Tuning a minibinder against a sigma-70 region 4 protein

The target is a protein from Eubacteriales that contains an RNA polymerase sigma-70 region 4 domain; the sequence shown may be only part of it. The site is a helical surface that mixes hydrophobic patches with charged side chains.

Target sequence: MNTDMKKYVESLLESYHKREREIAILRFELSAPAQITEQEMIDTMLFAHPDDSGHTEGHISDKTPYIALGHQERAAQLNAETIKEISKELLERVQTQPRLEYYVSLLEHRQQCVLCQTYFERVTQEAVAKELGVTVRTVQDIKAKAIGELAEMYSFSEKVK

Starting binder, 63 residues: SEEERIAIILLADIIAETLRPIVKALSGGSSSSPKSSGSYYYEIRKAAYEIAEAIIKALVEQQ

This is the structural model for those sequences.
């Protein structure tokens, strides 16, 4: 049980920058909800076929607005559902980052330095050890203890929810 | 209101994303960072949240 939470916390730390990239992507997609894929654009053109008769009668063009209106209504419905899903995914990630950063801020100073340098700044363990004036083994021990304490914090917050 | 809370959270993320490179540039005025504090990551988020909350509440009060 505690091992599962430690794995979860370690995964959160390891994916910190991945979540930042995902947030940026989701925010971009939210700003352009009406973008139609090239395939959807091609499909729309296929529905607006020229008249088979080849006549110059205006009656043929009267059906083109009808087809375009139907596609517009479907596109609006799909965009609304897409916006809802993107917003949900965005909110989940936007809330995850400050929670992780806050729990890290509650750790002892050396633990904070090890986790931030290792996972947020992507510094090698050797460079972290040099900065702190300790051995790489000591850095690894500090990291393992810090992950354990974070796991306790996440377990506690799950319990009170 | 839940809509107000969501607006604050989303605005705070935008503000934090904007502030982070600025704070980093201002902190890096010297080549060697004087102190390795892990807590500055959260402090940027906290400041962004407080700014976002003030903005959203002010906008709501104008109605």
């Amino acid at each position: 049980m505690n091992t599962d939470m430690k794995k979860y916390v370690e995964s959160l730390l390891e994916s910190y920058h991945k979540r930042e990239r995902e947030i940026a992507i989701l925010r971009f997609e939210l700003s352009a909800p009406a973008q139609i894929t090239e395939q959807e654009m091609i499909d729309t053109m296929l529905f607006a076929h020229p008249d088979d008769s080849g006549h110059t009668e205006g009656h043929i063009s009267d059906k083109t607005p009808y087809i375009a209106l139907g596609h517009q209504e479907r596109a609006a419905q799909l965009n609304a559902e897409t916006i809802k899903e993107i917003s949900k995914e965005l909110l989940e990630r936007v809330q995850t980052q400050p929670r992780l950063e806050y729990y890290v801020s509650l750790l002892e100073h050396r633990q904070q330095c090890v986790l931030c340098q290792t996972y947020f700044e992507r510094v090698t363990q050797e460079a972290v050890a040099k900065e702190l004036g300790v051995t790489v083994r000591t850095v690894q021990d500090i990291k393992a203890k810090a992950i354990g304490e974070l796991a306790e914090m996440y377990s506690f917050s799950e319990k009170v929810k | 209101s839940e809509e107000e809370r969501i607006a604050i959270i989303l605005l705070a993320d935008i503000i934090a994303e904007t502030l982070r490179p600025i704070v980093k540039a201002l902190s890096g005025g010297s080549s060697s960072s004087p102190k390795s504090s892990g807590s500055y990551y959260y402090e940027i988020r906290k400041a962004a949240y407080e700014i976002a909350e003030a903005i959203i509440k002010a906008l709501v009060e104008q109605q």

The binder's first helix lies against target Arg27, Leu90, Leu91 and Val94, while its third helix meets the area around target Glu101. Each variant carries mutations in the parent, the best binder so far, and is compared with it. All structures and binding effects described here are inferred by computation, and none has been observed experimentally.

1. The first variant has alanine in place of Ile9, glutamate in place of Asp13 and alanine in place of Ser37. Ile9 rests on target Gln95, Asp13 pairs with target Arg27, and Ser37 grazes target His109. The variant is predicted to bind more tightly and becomes the parent. Glu13 lies against target Ile23, Arg27 and Val94, though near the like-charged Glu20, and binder Leu10 picks up target Arg27 and Leu30. The first helix may sit better, but no single mutation can be credited.

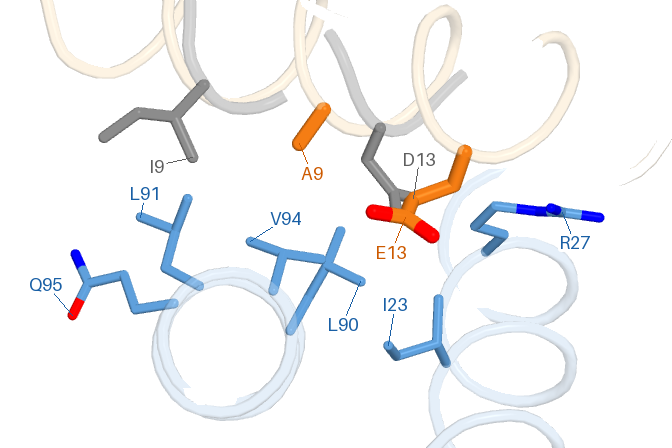
Glutamate in place of Asp13 and alanine in place of Ile9 near target Ile23, Arg27 and Val94, with old side chains gray, new ones orange and target residues blue. Each close-up shows one of several predicted models, with close polar atoms joined by dashes; some don't hold up in repeat predictions, and the text doesn't count them.

2. Next come methionine in place of Arg5, valine in place of Ile6 and glutamate in place of Tyr42. Arg5 and Ile6 touch target Leu91, and Tyr42 covers target Pro98, Glu101 and Tyr102. This variant is predicted to bind far more weakly, with no reliable placement on the target. An acid beside target Glu101 is a plausible cause, though the other mutations may contribute.

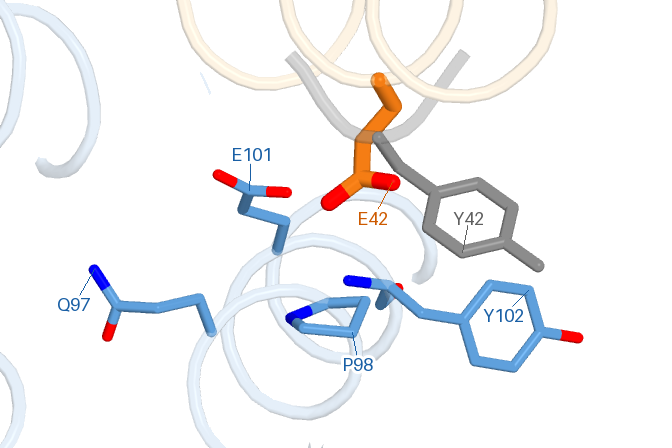
Glutamate in place of Tyr42, overlaid on the parent's pose near target Pro98, Glu101 and Tyr102.

3. Leucine goes in place of Tyr49, a third-helix residue that only brushes target Val94. The binder is predicted to bind much more weakly, and its position becomes uncertain. So light a contact does not explain the loss; perhaps the ring supports the binder's own fold.

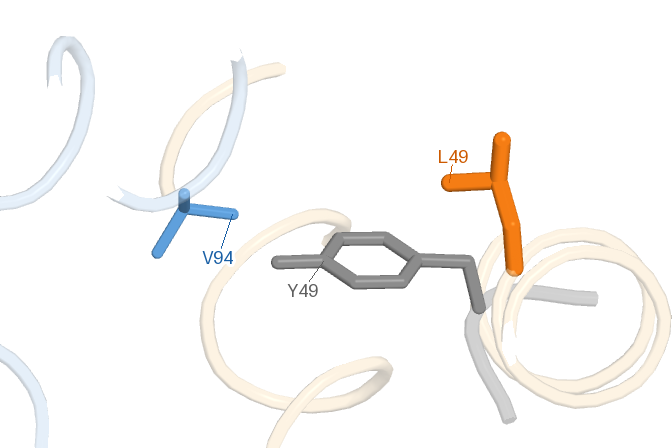
Leucine in place of Tyr49, near target Val94.

4. This variant puts lysine in place of Ser30, a loop residue with no lasting target contact. Predicted binding is about the same, and the parent stays. Lys30 just reaches target Val123, probably too peripheral a contact to matter.

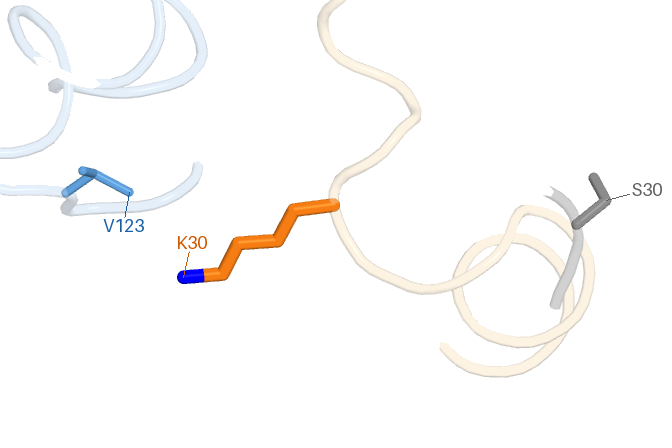
Lysine in place of Ser30 near target Val123, with the parent overlaid on the new pose.

5. Lysine is tried in place of Tyr41, which lies against target Glu101 and Phe120 and hydrogen-bonds to Glu121. The result is predicted to bind far more weakly. Lys41 keeps those neighbours, adds target Tyr16 and forms a salt bridge with Glu121. A flexible chain apparently cannot stand in for a broad, rigid ring here, even with a complementary charge.

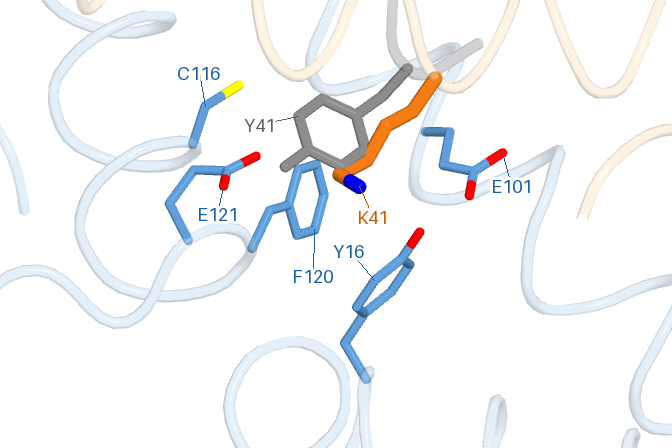
Lysine in place of Tyr41, among target Tyr16, Glu101, Phe120 and Glu121.

6. Here tryptophan goes in place of Ile14, and leucine in place of both Tyr42 and Arg45. Ile14 grazes target Arg27, Tyr42 rests on target Pro98, Glu101 and Tyr102, and Arg45 forms salt bridges with target Glu20 and Glu101. The variant is predicted to bind much more weakly, and no dependable complex emerges. Leucine cannot supply those salt bridges, a likely cost, but the mutations cannot be separated.

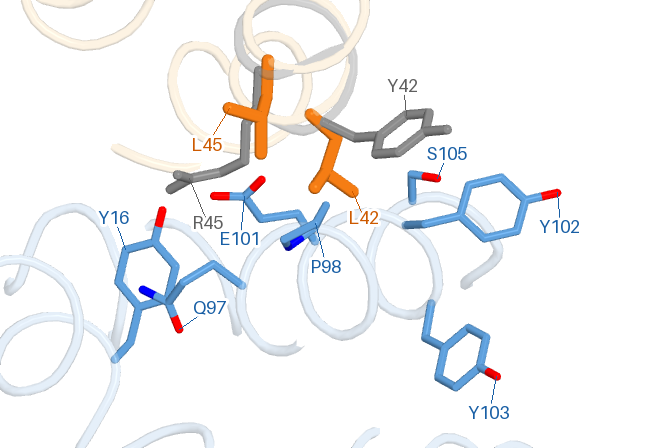
Leucine in place of Arg45 and Tyr42, overlaid on the parent's pose near target Pro98, Glu101 and Tyr102.

7. The mutations are serine in place of Glu13, glutamate in place of Ile14 and phenylalanine in place of Tyr42. Glu13 and Ile14 both meet target Arg27, while Tyr42 sits by target Tyr102. Together they give a binder predicted to bind far more weakly, without a trustworthy pose. Charging a hydrophobic position or removing the tyrosine hydroxyl could be responsible; this variant cannot say.

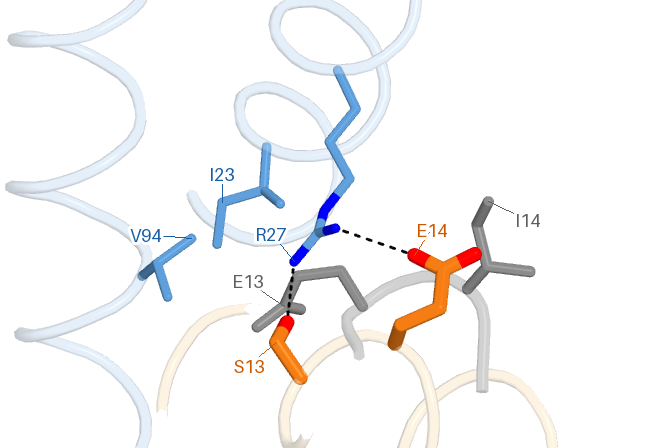
Serine in place of Glu13 and glutamate in place of Ile14, near target Ile23, Arg27 and Val94.

8. Methionine goes in place of Gly38, a third-helix residue lightly touching target Glu101, Ser105, Gln112 and Cys116. It is predicted to bind far more weakly. Met38 does contact target Glu101, Val104, Cys116 and Phe120, but its bulk may prevent the close approach that glycine allows.

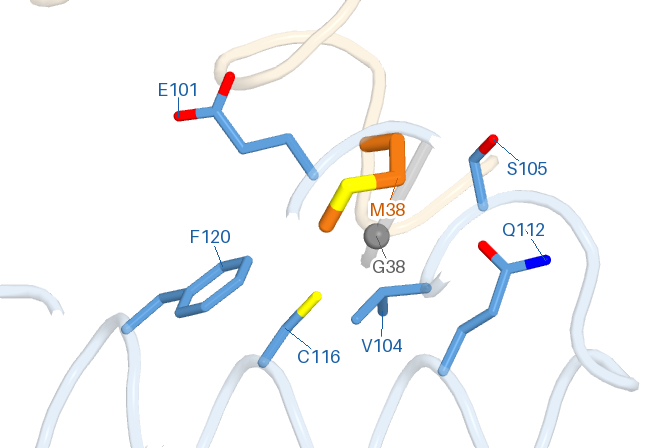
Methionine in place of Gly38, among target Glu101, Val104, Cys116 and Phe120.

9. This variant combines arginine in place of Lys24 with phenylalanine in place of Tyr41. Both old residues engage target Glu121, by a salt bridge and a hydrogen bond respectively. The pair is predicted to bind more weakly. Arg24 keeps the salt bridge and Phe41 still packs against the target, so the missing hydroxyl and its hydrogen bond are the likelier cause.

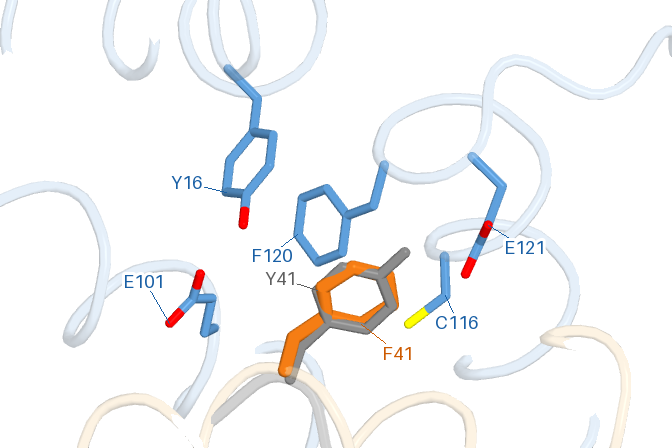
Phenylalanine in place of Tyr41, beside target Glu101, Cys116, Phe120 and Glu121.

10. Histidine goes in place of Glu17, the salt-bridge partner of target Arg27, and valine in place of Tyr41, the ring against target Phe120. The variant is predicted to bind much more weakly and finds no convincing position. Losing either the charge pair or the ring could account for that.

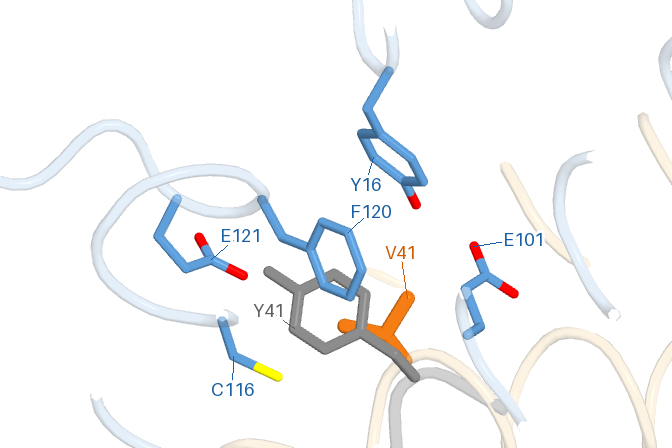
Valine in place of Tyr41, near target Glu101, Phe120 and Glu121.

11. Asparagine is tried in place of Tyr49, at the fringe of target Val94. This binder is predicted to bind far more weakly. Asn49 makes no steady contact, and binder Ile6 and Glu13 lose their packing on target Leu91 and Val94 respectively. Taken with the leucine result, this suggests the tyrosine helps position the first helix.

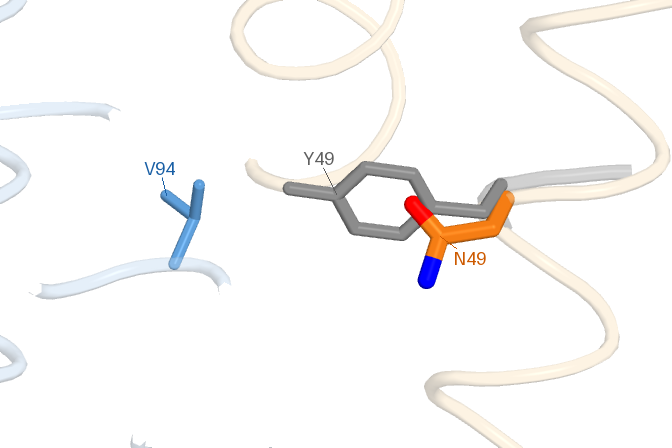
Asparagine in place of Tyr49, near target Val94.

12. Aspartate goes in place of Glu17 and arginine in place of Lys24, residues that form salt bridges with target Arg27 and Glu121 respectively. The variant is predicted to bind more tightly and becomes the parent. Both bridges survive, although Asp17 lies near target Glu20. Binder Arg20 now pairs with that glutamate, Lys35 rests on target Glu121, and Ser36 hydrogen-bonds to target Gln117. Reshaping the side chains while keeping their charges may improve the fit, and the credit belongs to the pair.

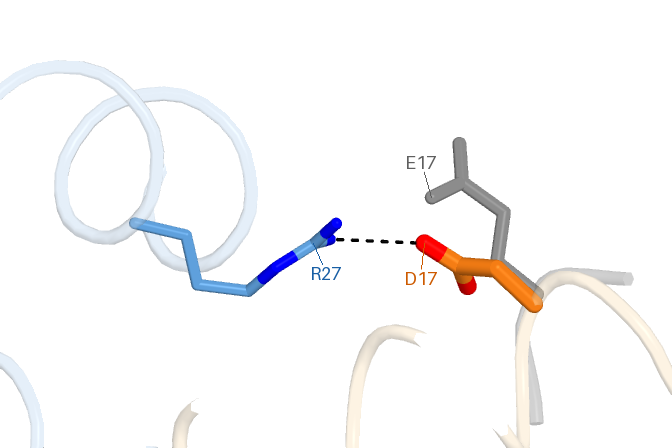
Aspartate in place of Glu17, beside target Arg27.

13. Serine returns in place of Ala37, a loop residue skimming target Gln112 and Cys116. Predicted binding is essentially unchanged, so alanine stays. Ser37 hydrogen-bonds to target Gln112, but such a bond may merely replace one to water.

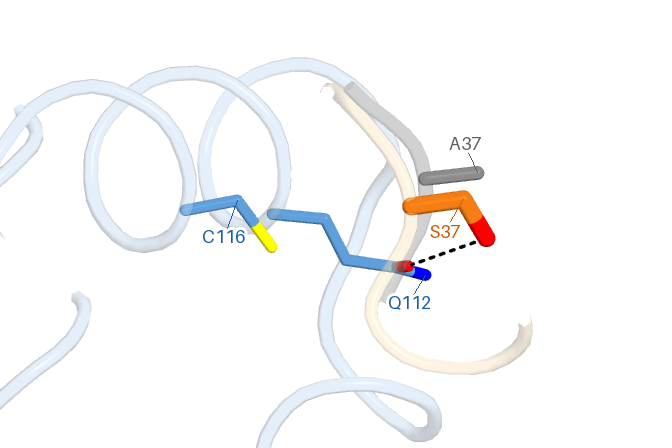
Serine in place of Ala37, near target Gln112 and Cys116.

14. This variant has tyrosine in place of Ile14, at the edge of target Arg27, and tryptophan in place of Arg45, which bridges target Glu20 and Glu101. It is predicted to bind far more weakly, with no reliable pose. Trading a positive charge for a bulky ring between two acids looks costly, though Tyr14 may share the blame.

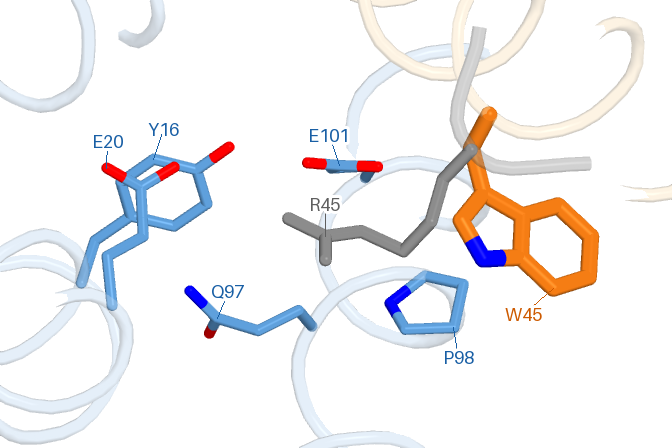
Tryptophan in place of Arg45, near target Glu20, Gln97, Pro98 and Glu101.

15. Methionine goes in place of Lys35, a second-helix residue resting on target Glu121, and glutamate in place of Tyr42, which covers target Pro98, Glu101 and Tyr102. The binder is predicted to bind much more weakly and cannot be placed with confidence. As in variant 2, repulsion between Glu42 and target Glu101 is a suspect, but again Glu42 is not tested alone.

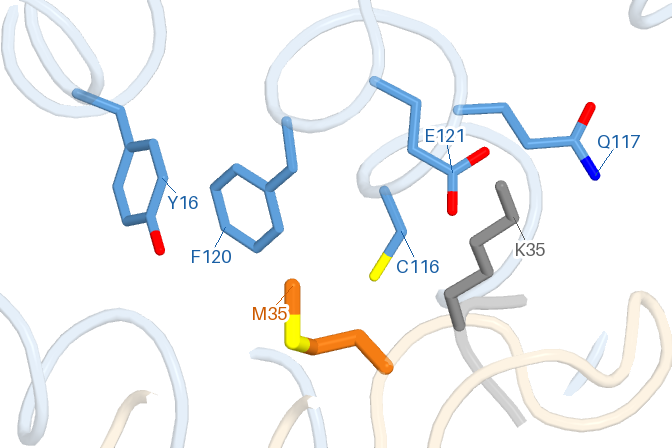
Methionine in place of Lys35, near target Gln117, Phe120 and Glu121.

16. Proline goes in place of Ser33, which has no steady target contact, and asparagine in place of Tyr49, which brushes target Val94. This combination is predicted to bind far more weakly. Pro33 reaches target Glu121, but binder Arg20, Lys35 and Ser36 lose the contacts gained in variant 12. Asn49 was damaging on its own, so proline's part is unclear.

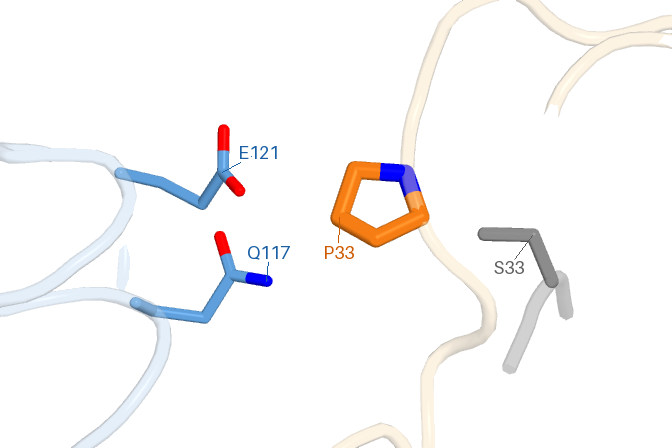
Proline in place of Ser33 near target Gln117 and Glu121, with the parent overlaid on the new pose.

17. Serine goes in place of Glu13, which lies against target Ile23, Arg27 and Val94, close to Glu20. The variant is predicted to bind more tightly and becomes the parent. Ser13 makes side-chain and backbone hydrogen bonds with target Arg27, and binder Ile14 settles against that arginine, though binder Arg20 loses its salt bridge to target Glu20. A small neutral residue probably relieves repulsion from that glutamate. This also suggests that the other mutations caused the loss in variant 7.

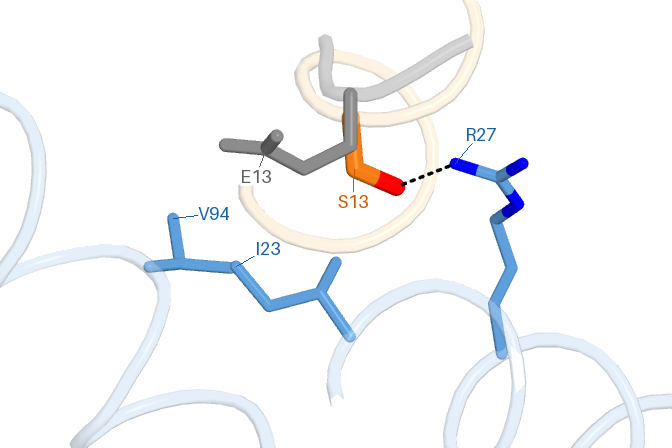
Serine in place of Glu13, near target Ile23, Arg27 and Val94.

18. The mutations are leucine in place of Gly38, methionine in place of Tyr41 and leucine in place of Arg45. The old residues hydrogen-bond to target Gln112, Glu121 and Tyr16 respectively, and Arg45 also bridges target Glu20 and Glu101. The variant is predicted to bind far more weakly, with no credible pose. Crowding at position 38 and the loss of polar partners could both contribute.

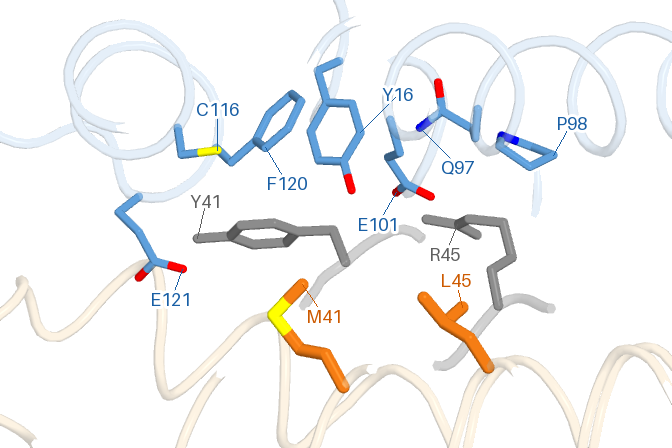
Methionine in place of Tyr41 and leucine in place of Arg45, overlaid on the parent's pose near target Glu101, Phe120 and Glu121.

The best design is variant 17, which is predicted to bind far more tightly than the starting binder and has a confidently modelled interface. It differs from the start at Ala9, Ser13, Asp17, Arg24 and Ala37.

Final binder: SEEERIAIALLASIIADTLRPIVRALSGGSSSSPKSAGSYYYEIRKAAYEIAEAIIKALVEQQ

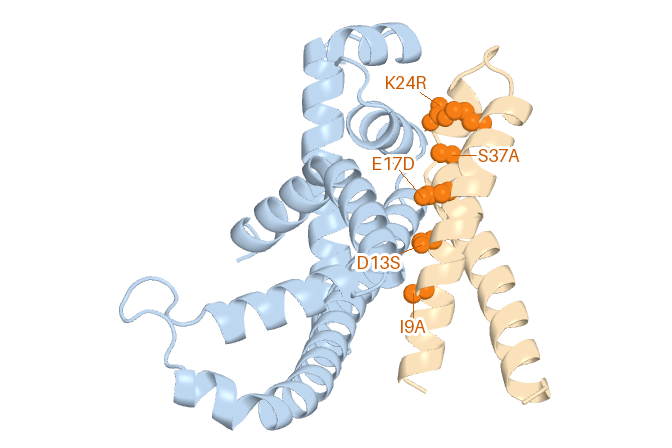
The final complex, with the target pale blue, the binder pale orange and side chains that differ from the start as orange spheres.

On the binder's first helix, the predictions favor hydrophobic packing from Ile6, Ala9 and Leu10 along target Ser87, Val94, Leu90 and Leu30. Target Arg27 is best met by a small hydrogen-bonding residue at binder position 13 and an acid at 17, while a positive residue at 24 pairs with target Glu121. Binder Lys35 and Ser36 add hydrogen bonds to target Gln117.

On the third helix, they favor glycine at 38 and tyrosine at 41, with its ring on target Phe120 and its hydroxyl toward Glu121. Tyr49 is worth keeping despite its slight contact. Binder Tyr42 on target Pro98 and Tyr102, and binder Arg45 between target Glu20 and Glu101, also look important, although they change only alongside other mutations. The predictions argue against bulk at 38, smaller side chains at 49 and probably an acid at 42, and they give little reward for extra contacts from loop positions 30 and 37.